# Designing a minibinder against an SMI1/KNR4 family protein

The target is an SMI1/KNR4 family protein from Bacteroidota.

Target sequence: MLLFNSITDVINYLKTNLDDTDITLNKGASKNQIEAVENAYNIKLPDDIRQFYEFADGFISEEDQFRIIDLNEIITDRRDGNELHFAEYLTYCDMWGLKVEPDDHNRYSITYPYKGDIILTNSFTEFLRRFLTGGVFETGGLYDWRDKIIKLQN

Starting binder sequence: MKKRYYFSKKHLKKVFENLDDEEVVKELLKEVGVTDEEDFEEFYERLSYGYEFNRDKIIKYFEEDEN

This is the structural model for those sequences.
């Protein structure tokens, strides 16, 4: 069972175990690139999400066909609703979003578009833990976890 | 215990080309190992939603292999 108390734990896990995964990490994002996405969406990135993107500007899991999306693509994919989507499955057949509170950039929600948006978690670390546990379809993975959250919220 | 489905680009293109025929999509998904009815229903919903709301990205993705 993966145990992460912070995004630093996720980063250390990836640094240590990358060869045992199907993940290819992008080079870390620059401060200029982080400022660009913040300006495009008129937000300040949560400290933990910024830390992750400084480590890796997204990544590709080839066998799960899942990406944490790089900041340039997040900027160019900006839509009329100004919703920030940072992860995708199977060439945008599914997506996950980020909503940051305007008054406190470290208060945020990870959202999923299911009959309107639902909140999966307030922790990017937990989101990544779920993906690293079971990918998209495995037990403990993103869809299994989503279904459990939906049941608990109603 | 491993539920991981892999779609080659060519196979995924064929799935999208046949989205209006659920039975054809079901047979195409069986070819990549999607035999669980609940997983099929999830995929069909996701493919249909993605194509409806991300069509331009999906079409562009497949166009890069056509010269």
């Amino acid at each position: 069972m993966l145990l992460f108390n912070s995004i630093t734990d996720v980063i250390n896990y990836l640094k240590t175990n990358l060869d045992d995964t199907d993940i290819t990490l992008n080079k870390g994002a620059s401060k200029n690139q982080i400022e660009a996405v913040e300006n495009a969406y008129n937000i300040k990135l949560p400290d933990d999400i910024r830390q992750f993107y400084e480590f890796a500007d997204g990544f590709i899991s080839e066998e799960d066909q899942f990406r944490i999306i790089d900041l340039n693509e997040i900027i160019t994919d900006r839509r009329d609703g100004n919703e920030l989507h940072f992860a995708e499955y199977l060439t945008y057949c599914d997506m996950w979003g980020l909503k940051v509170e305007p008054d406190d950039h470290n208060r945020y929600s990870i959202t999923y578009p299911y009959k309107g948006d639902i909140i999966l978690t307030n922790s990017f670390t937990e989101f990544l833990r779920r993906f690293l546990t079971g990918g998209v379809f495995e037990t403990g993975g993103l869809y299994d976890w989503r279904d459990k959250i939906i049941k608990l919220q109603n | 215990m491993k539920k991981r489905y892999y779609f080659s680009k060519k196979h995924l293109k064929k799935v999208f080309e046949n989205l209006d025929d659920e039975e054809v999509v079901k047979e195409l998904l069986k070819e990549v190992g999607v035999t669980d009815e609940e997983d099929f229903e999830e995929f069909y919903e996701r493919l249909s939603y993605g194509y409806e709301f991300n069509r331009d990205k999906i079409i562009k993705y497949f166009e890069e292999d056509e010269n």

All structures and binding effects described here are computed predictions, not measurements.

## Variant 1: Trp7 and Val12

Should the binder carry tryptophan in place of Phe7 and valine in place of Leu12, recognition of the target is predicted to deteriorate sharply. In the starting design, our first template, loop residue Phe7 and helix 1 residue Leu12 both rest against target Leu90, and the backbone of Phe7 hydrogen-bonds to target Gln65. The variant has no reliable bound arrangement. Enlarging one side chain while shortening the other may spoil their shared fit around Leu90. The template stays.

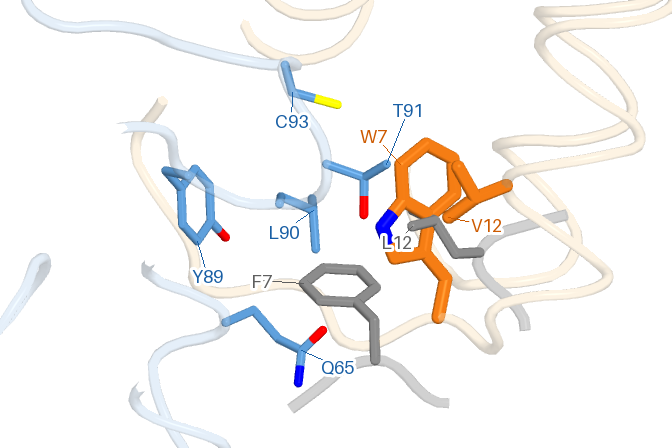
Tryptophan in place of Phe7 and valine in place of Leu12, with target Gln65, Leu90 and Cys93; in the close-ups, old side chains are gray, new ones orange and target residues blue. Only one of the repeated predictions is pictured each time, with dashes for its possible hydrogen bonds; a bond that most other predictions lack is treated as absent in the text.

## Variant 2: Arg2 and Arg42

Arginine in place of both Lys2 and Glu42, when compared with the template, produces much looser predicted binding. Loop residue Lys2 only grazes the target. Glu42, in helix 3, lies against target Phe137 and Tyr143 and forms a salt bridge with target Arg146. Reversing its charge could turn that attraction into repulsion, although the modelled complex is too uncertain to show this. Neither change is kept.

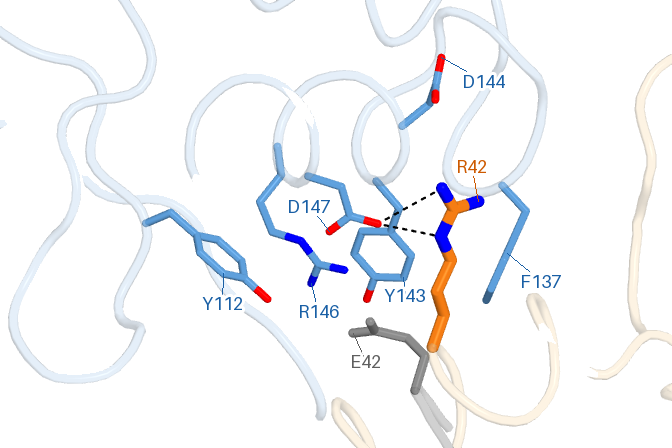
Arginine in place of Glu42, with target Phe137, Tyr143 and Arg146.

## Variant 3: Leu46 and Arg57

With leucine in place of Arg46 and arginine in place of Lys57, both in helix 3, the complex is expected to form more readily. Arg46 pairs with target Asp94 and hydrogen-bonds to target Tyr112. Leucine gives up those polar links and nestles against target Tyr89, Cys93 and Asp94, a partly nonpolar patch that plausibly suits it.

Arg57 retains the lysine's salt bridge to target Asp77 and its contact with target Tyr92. Its broad guanidinium group adds a hydrogen bond to the Asp77 backbone, though it also approaches the positive target Arg79. Binder Tyr49 gains contact with target Tyr114. Either change could account for the gain, and both enter the template.

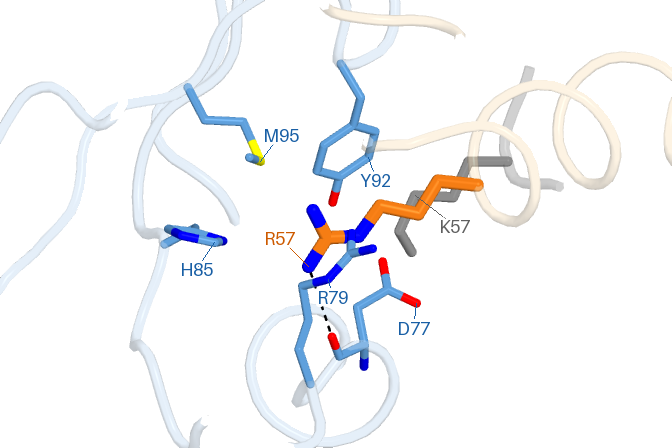
Arginine in place of Lys57, with target Asp77, Arg79 and Tyr92.

## Variant 4: Asp46 and Ile57

The model suggests that aspartate in place of Leu46 and isoleucine in place of Arg57 leave affinity far lower than before. No dependable placement emerges, so we reason from the template. Asp46 would bring a negative charge beside target Asp94, while Ile57 could neither pair with target Asp77 nor hydrogen-bond through its side chain. The template is retained.

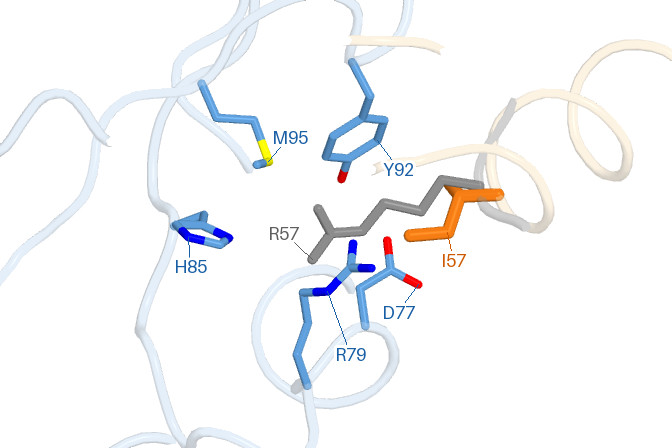
Isoleucine in place of Arg57, laid onto the template's pose, with target Asp77, Arg79 and Tyr92.

## Variant 5: Lys4 and Phe6

For lysine in place of Arg4 and phenylalanine in place of Tyr6, the predicted change in binding is essentially none. Both lie in the binder's N-terminal loop. Lysine preserves the salt bridges to target Glu63 and Asp64, though not the one to Glu138, and phenylalanine leans on target Gln65 as tyrosine does. Conserving the charge and the ring appears sufficient here. The template stays.

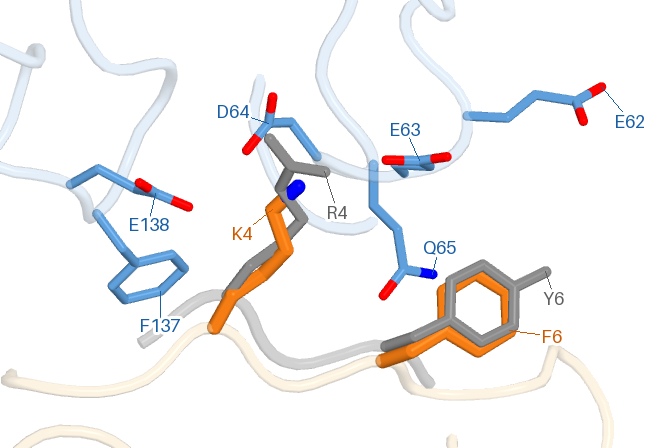
Lysine in place of Arg4 and phenylalanine in place of Tyr6, with target Glu63, Asp64, Gln65 and Glu138.

## Variant 6: His6 and Val49

With histidine in place of Tyr6 and valine in place of Tyr49, the interface is predicted to become weaker. His6 still meets target Gln65, but Val49, in helix 3, loses the tyrosine's contact with target Tyr114. A short branched side chain probably cannot span that gap, although the smaller, more polar ring at position 6 may also contribute. Both changes are dropped.

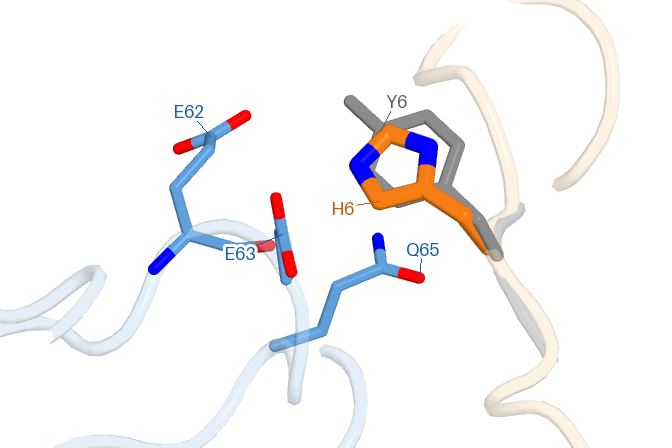
Histidine in place of Tyr6, with target Glu62, Glu63 and Gln65.

## Variant 7: Trp46 and Tyr58

Should helix 3 carry tryptophan in place of Leu46 and tyrosine in place of Ile58, predicted recognition deteriorates greatly. In the template, Leu46 fits against target Tyr89, Cys93 and Asp94, and Ile58 touches target Thr91. The variant cannot be placed with confidence. Two bulky rings may crowd the face of the helix that meets the target, and the template is unchanged.

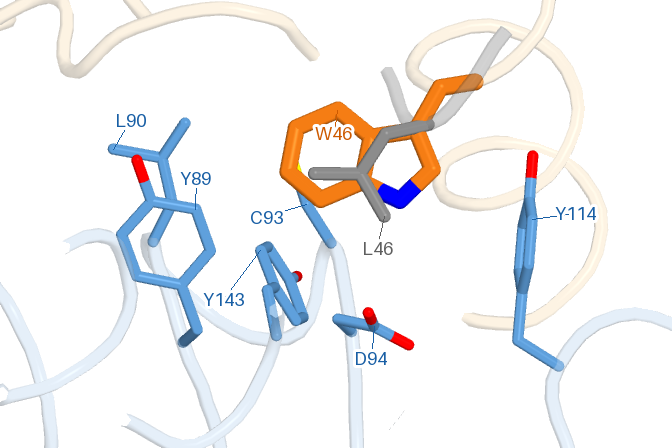
Tryptophan in place of Leu46, with target Tyr89, Cys93 and Asp94.

## Variant 8: Glu3 and Lys45

Glutamate in place of Lys3 and lysine in place of Glu45 produce looser predicted binding than the template. Loop position 3 only brushes target Phe137 with either residue. Glu45, in helix 3, lies against target Tyr114, whereas Lys45 finds no lasting partner, and binder Tyr49 loses Tyr114 too. Weakening this edge of the interface is a plausible cause. Neither change is carried forward.

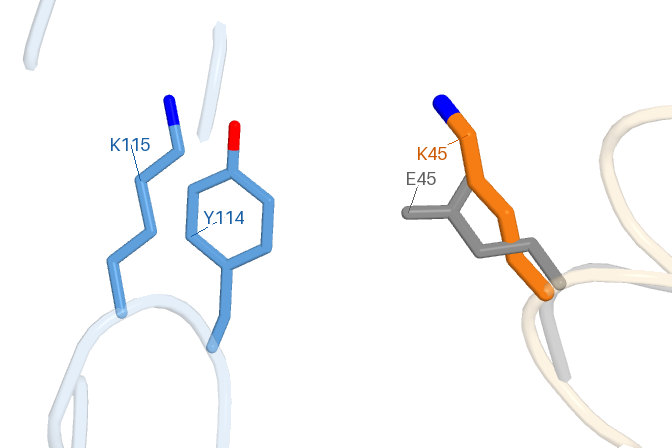
Lysine in place of Glu45, with target Tyr114 and Lys115.

## Variant 9: Met12 and Tyr45

With methionine in place of Leu12 and tyrosine in place of Glu45, the complex is expected to form less readily. Met12 still touches target Leu90, and Tyr45 still touches target Tyr114. Elsewhere, binder Met1 loses target Phe137 and Tyr143, while binder Leu46 gains Tyr143. These contacts offer no clear explanation. The template stays.

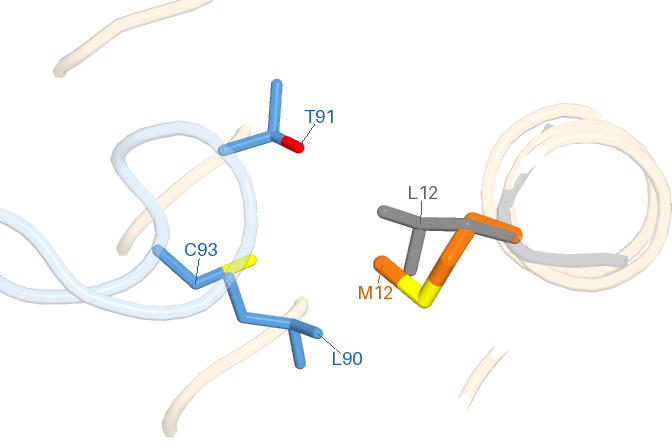
Methionine in place of Leu12, with target Leu90, Thr91 and Cys93.

## Variant 10: Leu2 and Gln4

The model suggests that leucine in place of Lys2 and glutamine in place of Arg4 leave affinity higher than before. Lys2 hardly reaches target Phe137, while leucine settles against its ring, as binder Met1 loses that contact. Gln4 trades the arginine's salt bridges for hydrogen bonds to target Asp64 and the backbone of target Glu63, and it also touches Phe137.

Exposed salt bridges compete with water, so nonpolar contact and well-placed neutral hydrogen bonds may serve this loop better. The two contributions cannot be separated, and both changes join the template.

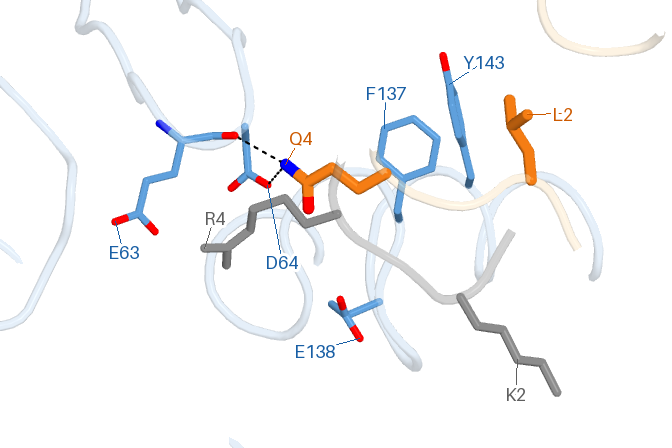
Glutamine in place of Arg4 and leucine in place of Lys2, with target Glu63, Asp64 and Phe137.

## Variant 11: Ile2 and His7

For isoleucine in place of Leu2 and histidine in place of Phe7, the predicted change in binding is a decrease. Ile2 keeps target Phe137 and adds target Tyr143. His7 keeps both the backbone hydrogen bond to target Gln65 and the contact with target Leu90. Lost contacts therefore do not explain the result, though a polar imidazole may be a poorer partner for leucine than a phenyl ring. The template is retained.

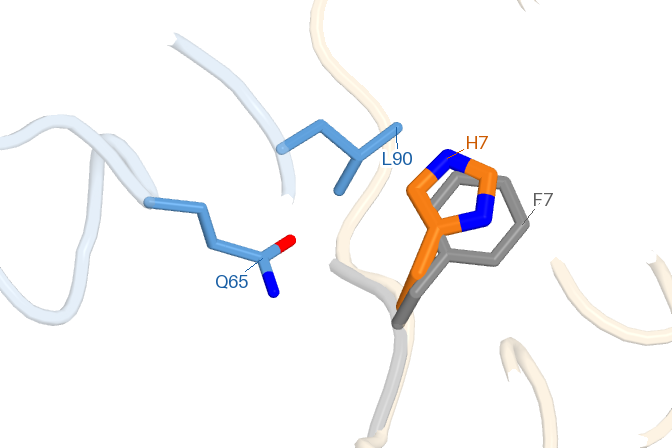
Histidine in place of Phe7, with target Gln65 and Leu90.

## Variant 12: Tyr43 and Arg61

With tyrosine in place of Phe43 and arginine in place of Tyr61, both in helix 3, the interface is predicted to become stronger. In the template, Phe43 touches target Phe137. Tyr43 instead lies on target Leu90 and, now bearing a hydroxyl, hydrogen-bonds to target Tyr89.

Tyr61 contacts target Thr91. Arginine keeps that contact, extends along target Tyr92 and forms salt bridges with target Glu73 and Asp77, which apparently compensate for the nearby positive charge of target Arg67. Binder Phe62 also comes to rest on Thr91. This pair is adopted into the template.

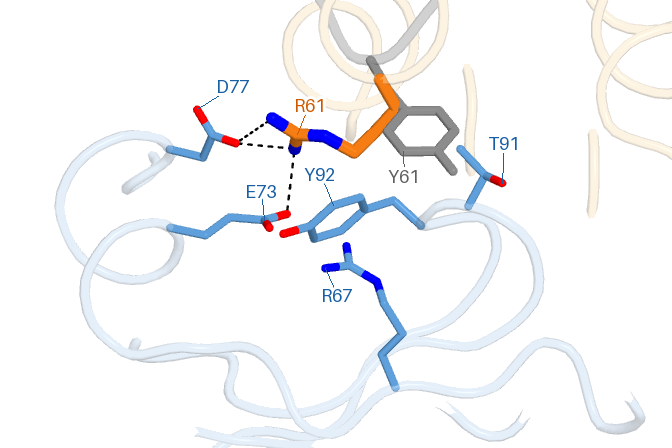
Arginine in place of Tyr61, with target Arg67, Glu73, Asp77, Thr91 and Tyr92.

## Variant 13: Leu6 and Phe43

Should the binder carry leucine in place of Tyr6 and phenylalanine in place of Tyr43, recognition is expected to deteriorate. In this template, Tyr6 hydrogen-bonds to target Glu62 and lies along target Gln65, whereas leucine makes only glancing contact. Phe43 keeps target Leu90 but loses the hydrogen bond to target Tyr89, and binder Leu47 slips off target Cys93. Either tyrosine could matter, and both stay in the template.

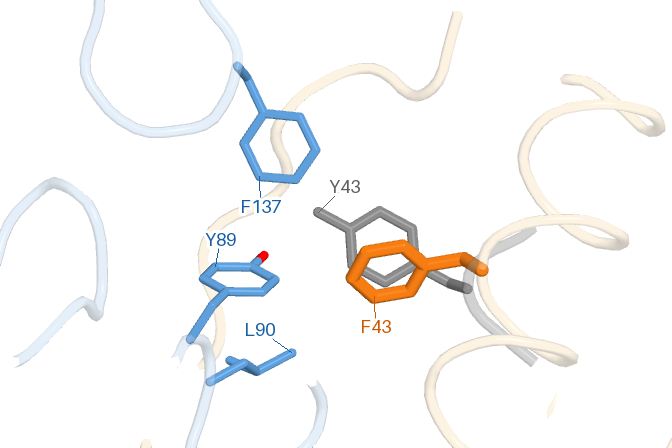
Phenylalanine in place of Tyr43, with target Tyr89, Leu90 and Phe137.

## Variant 14: His53 and Leu58

Histidine in place of Phe53 and leucine in place of Ile58, both in helix 3, produce looser predicted binding than the template. His53 keeps the backbone hydrogen bond to target Arg79 but no longer packs against it, perhaps forfeiting a favorable contact between ring and cation. Leu58 meets target Thr91 more fully than isoleucine does. However, binder Tyr6, Tyr43 and Leu47 all lose contacts, suggesting a wider shift in fit. Neither change is kept.

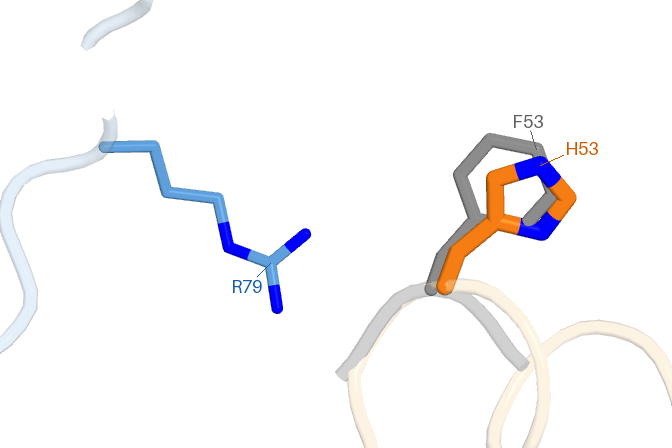
Histidine in place of Phe53, with target Arg79.

## Variant 15: Lys4 and Tyr61

With lysine in place of Gln4 and tyrosine in place of Arg61, the complex is predicted to form less readily. Lys4 pairs with target Asp64 but lacks the glutamine's hydrogen bond to the backbone of target Glu63. Tyr61 retains only target Thr91, giving up the salt bridges to target Glu73 and Asp77. This agrees with variants 10 and 12, though it isolates neither position. The template stays.

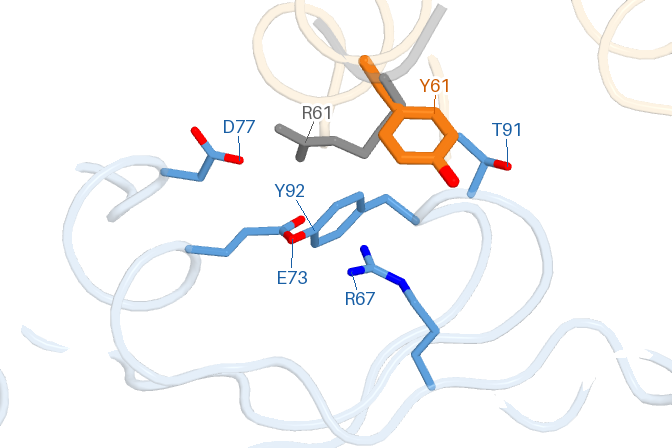
Tyrosine in place of Arg61, with target Glu73, Asp77, Thr91 and Tyr92.

## Variant 16: Leu7 and Phe46

The model suggests that leucine in place of Phe7 and phenylalanine in place of Leu46 leave affinity lower than before. Leu7 keeps the backbone hydrogen bond to target Gln65 but falls short of target Leu90. Phe46 touches the same target residues as leucine, yet nearby binder Tyr43 loses both Tyr89 and Leu90 of the target. The larger ring may displace it, or the smaller Leu7 may loosen the cluster. Both changes are dropped.

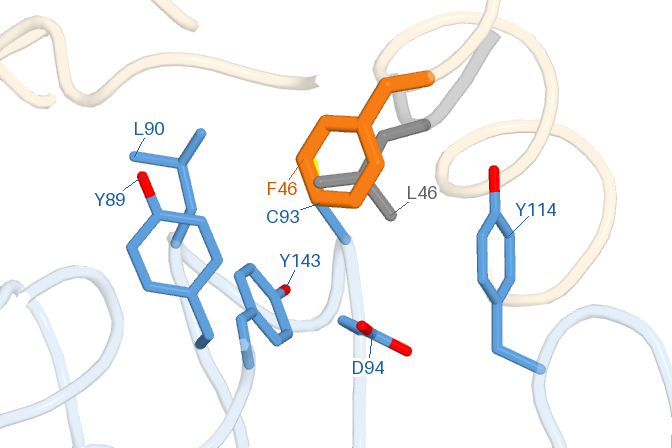
Phenylalanine in place of Leu46, with target Tyr89, Cys93, Asp94 and Tyr114.

## Variant 17: Glu12 and Asn50

For glutamate in place of Leu12 and asparagine in place of Gly50, the predicted change in binding is a large decrease. Glu12 stays beside target Leu90 and adds hydrogen bonds to target Thr91. In helix 3, where glycine scarcely meets the target, Asn50 hydrogen-bonds to the backbone of target Cys93. Meanwhile, binder Phe16 loses Cys93 and binder Tyr43 loses Leu90. The new bonds probably cannot repay the cost of putting a charge, and extra bulk, into a snug nonpolar region. The template stays.

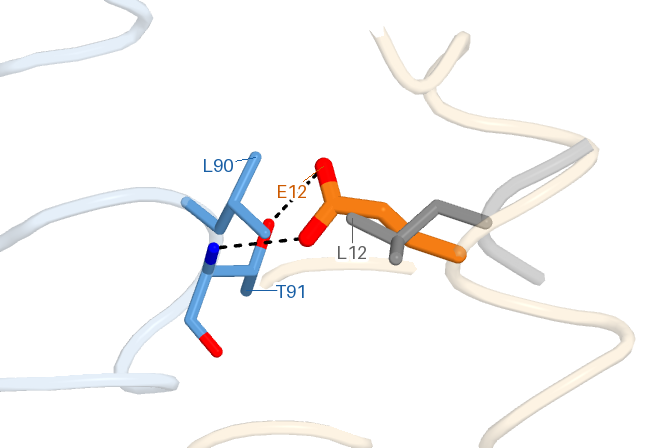
Glutamate in place of Leu12, with target Leu90 and Thr91.

## The resulting design

The best design overall is variant 12, which carries Leu2, Gln4, Tyr43, Leu46, Arg57 and Arg61. Its modelled interface is confident, and it is predicted to bind far better than the starting design.

Final binder sequence: MLKQYYFSKKHLKKVFENLDDEEVVKELLKEVGVTDEEDFEEYYELLSYGYEFNRDRIIKRFEEDEN

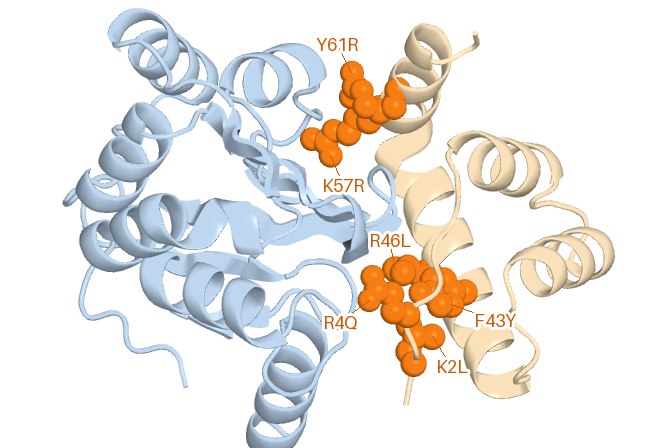
The whole final complex, with the target pale blue, the binder pale orange and side chains that differ from the start as orange spheres.

## What this target asks of a binder

Because the changes came in pairs, preferences at single positions remain inferences. At the center, the predictions favor close nonpolar packing on target Tyr89, Leu90 and Cys93, supplied by binder Phe7, Leu12, Phe16, Leu46 and Leu47. Binder Tyr43 adds a ring and a hydrogen bond.

Toward the end of helix 3, they favor arginines at binder positions 57 and 61, facing the acidic patch of target Glu73 and Asp77, with binder Asn54 bonding to the backbone of target Tyr92. At the edges, they favor rings at binder positions 49 and 53 against target Tyr114 and Arg79, and glutamates at 42 and 45, which finally meet target Lys115 and Tyr114. In the binder's N-terminal loop, they favor Leu2 on target Phe137, Gln4 bonding to target Glu63 and Asp64, and tyrosine or phenylalanine at position 6 on target Gln65.

The predictions argue against reshaping binder Phe7 or Leu12, placing acids at 12 or 46, putting large rings at 46 or 58, replacing Gly50 with asparagine, and reversing the charge at 42 or 45. Extra hydrogen bonds appear worthwhile only when the nonpolar center keeps its fit.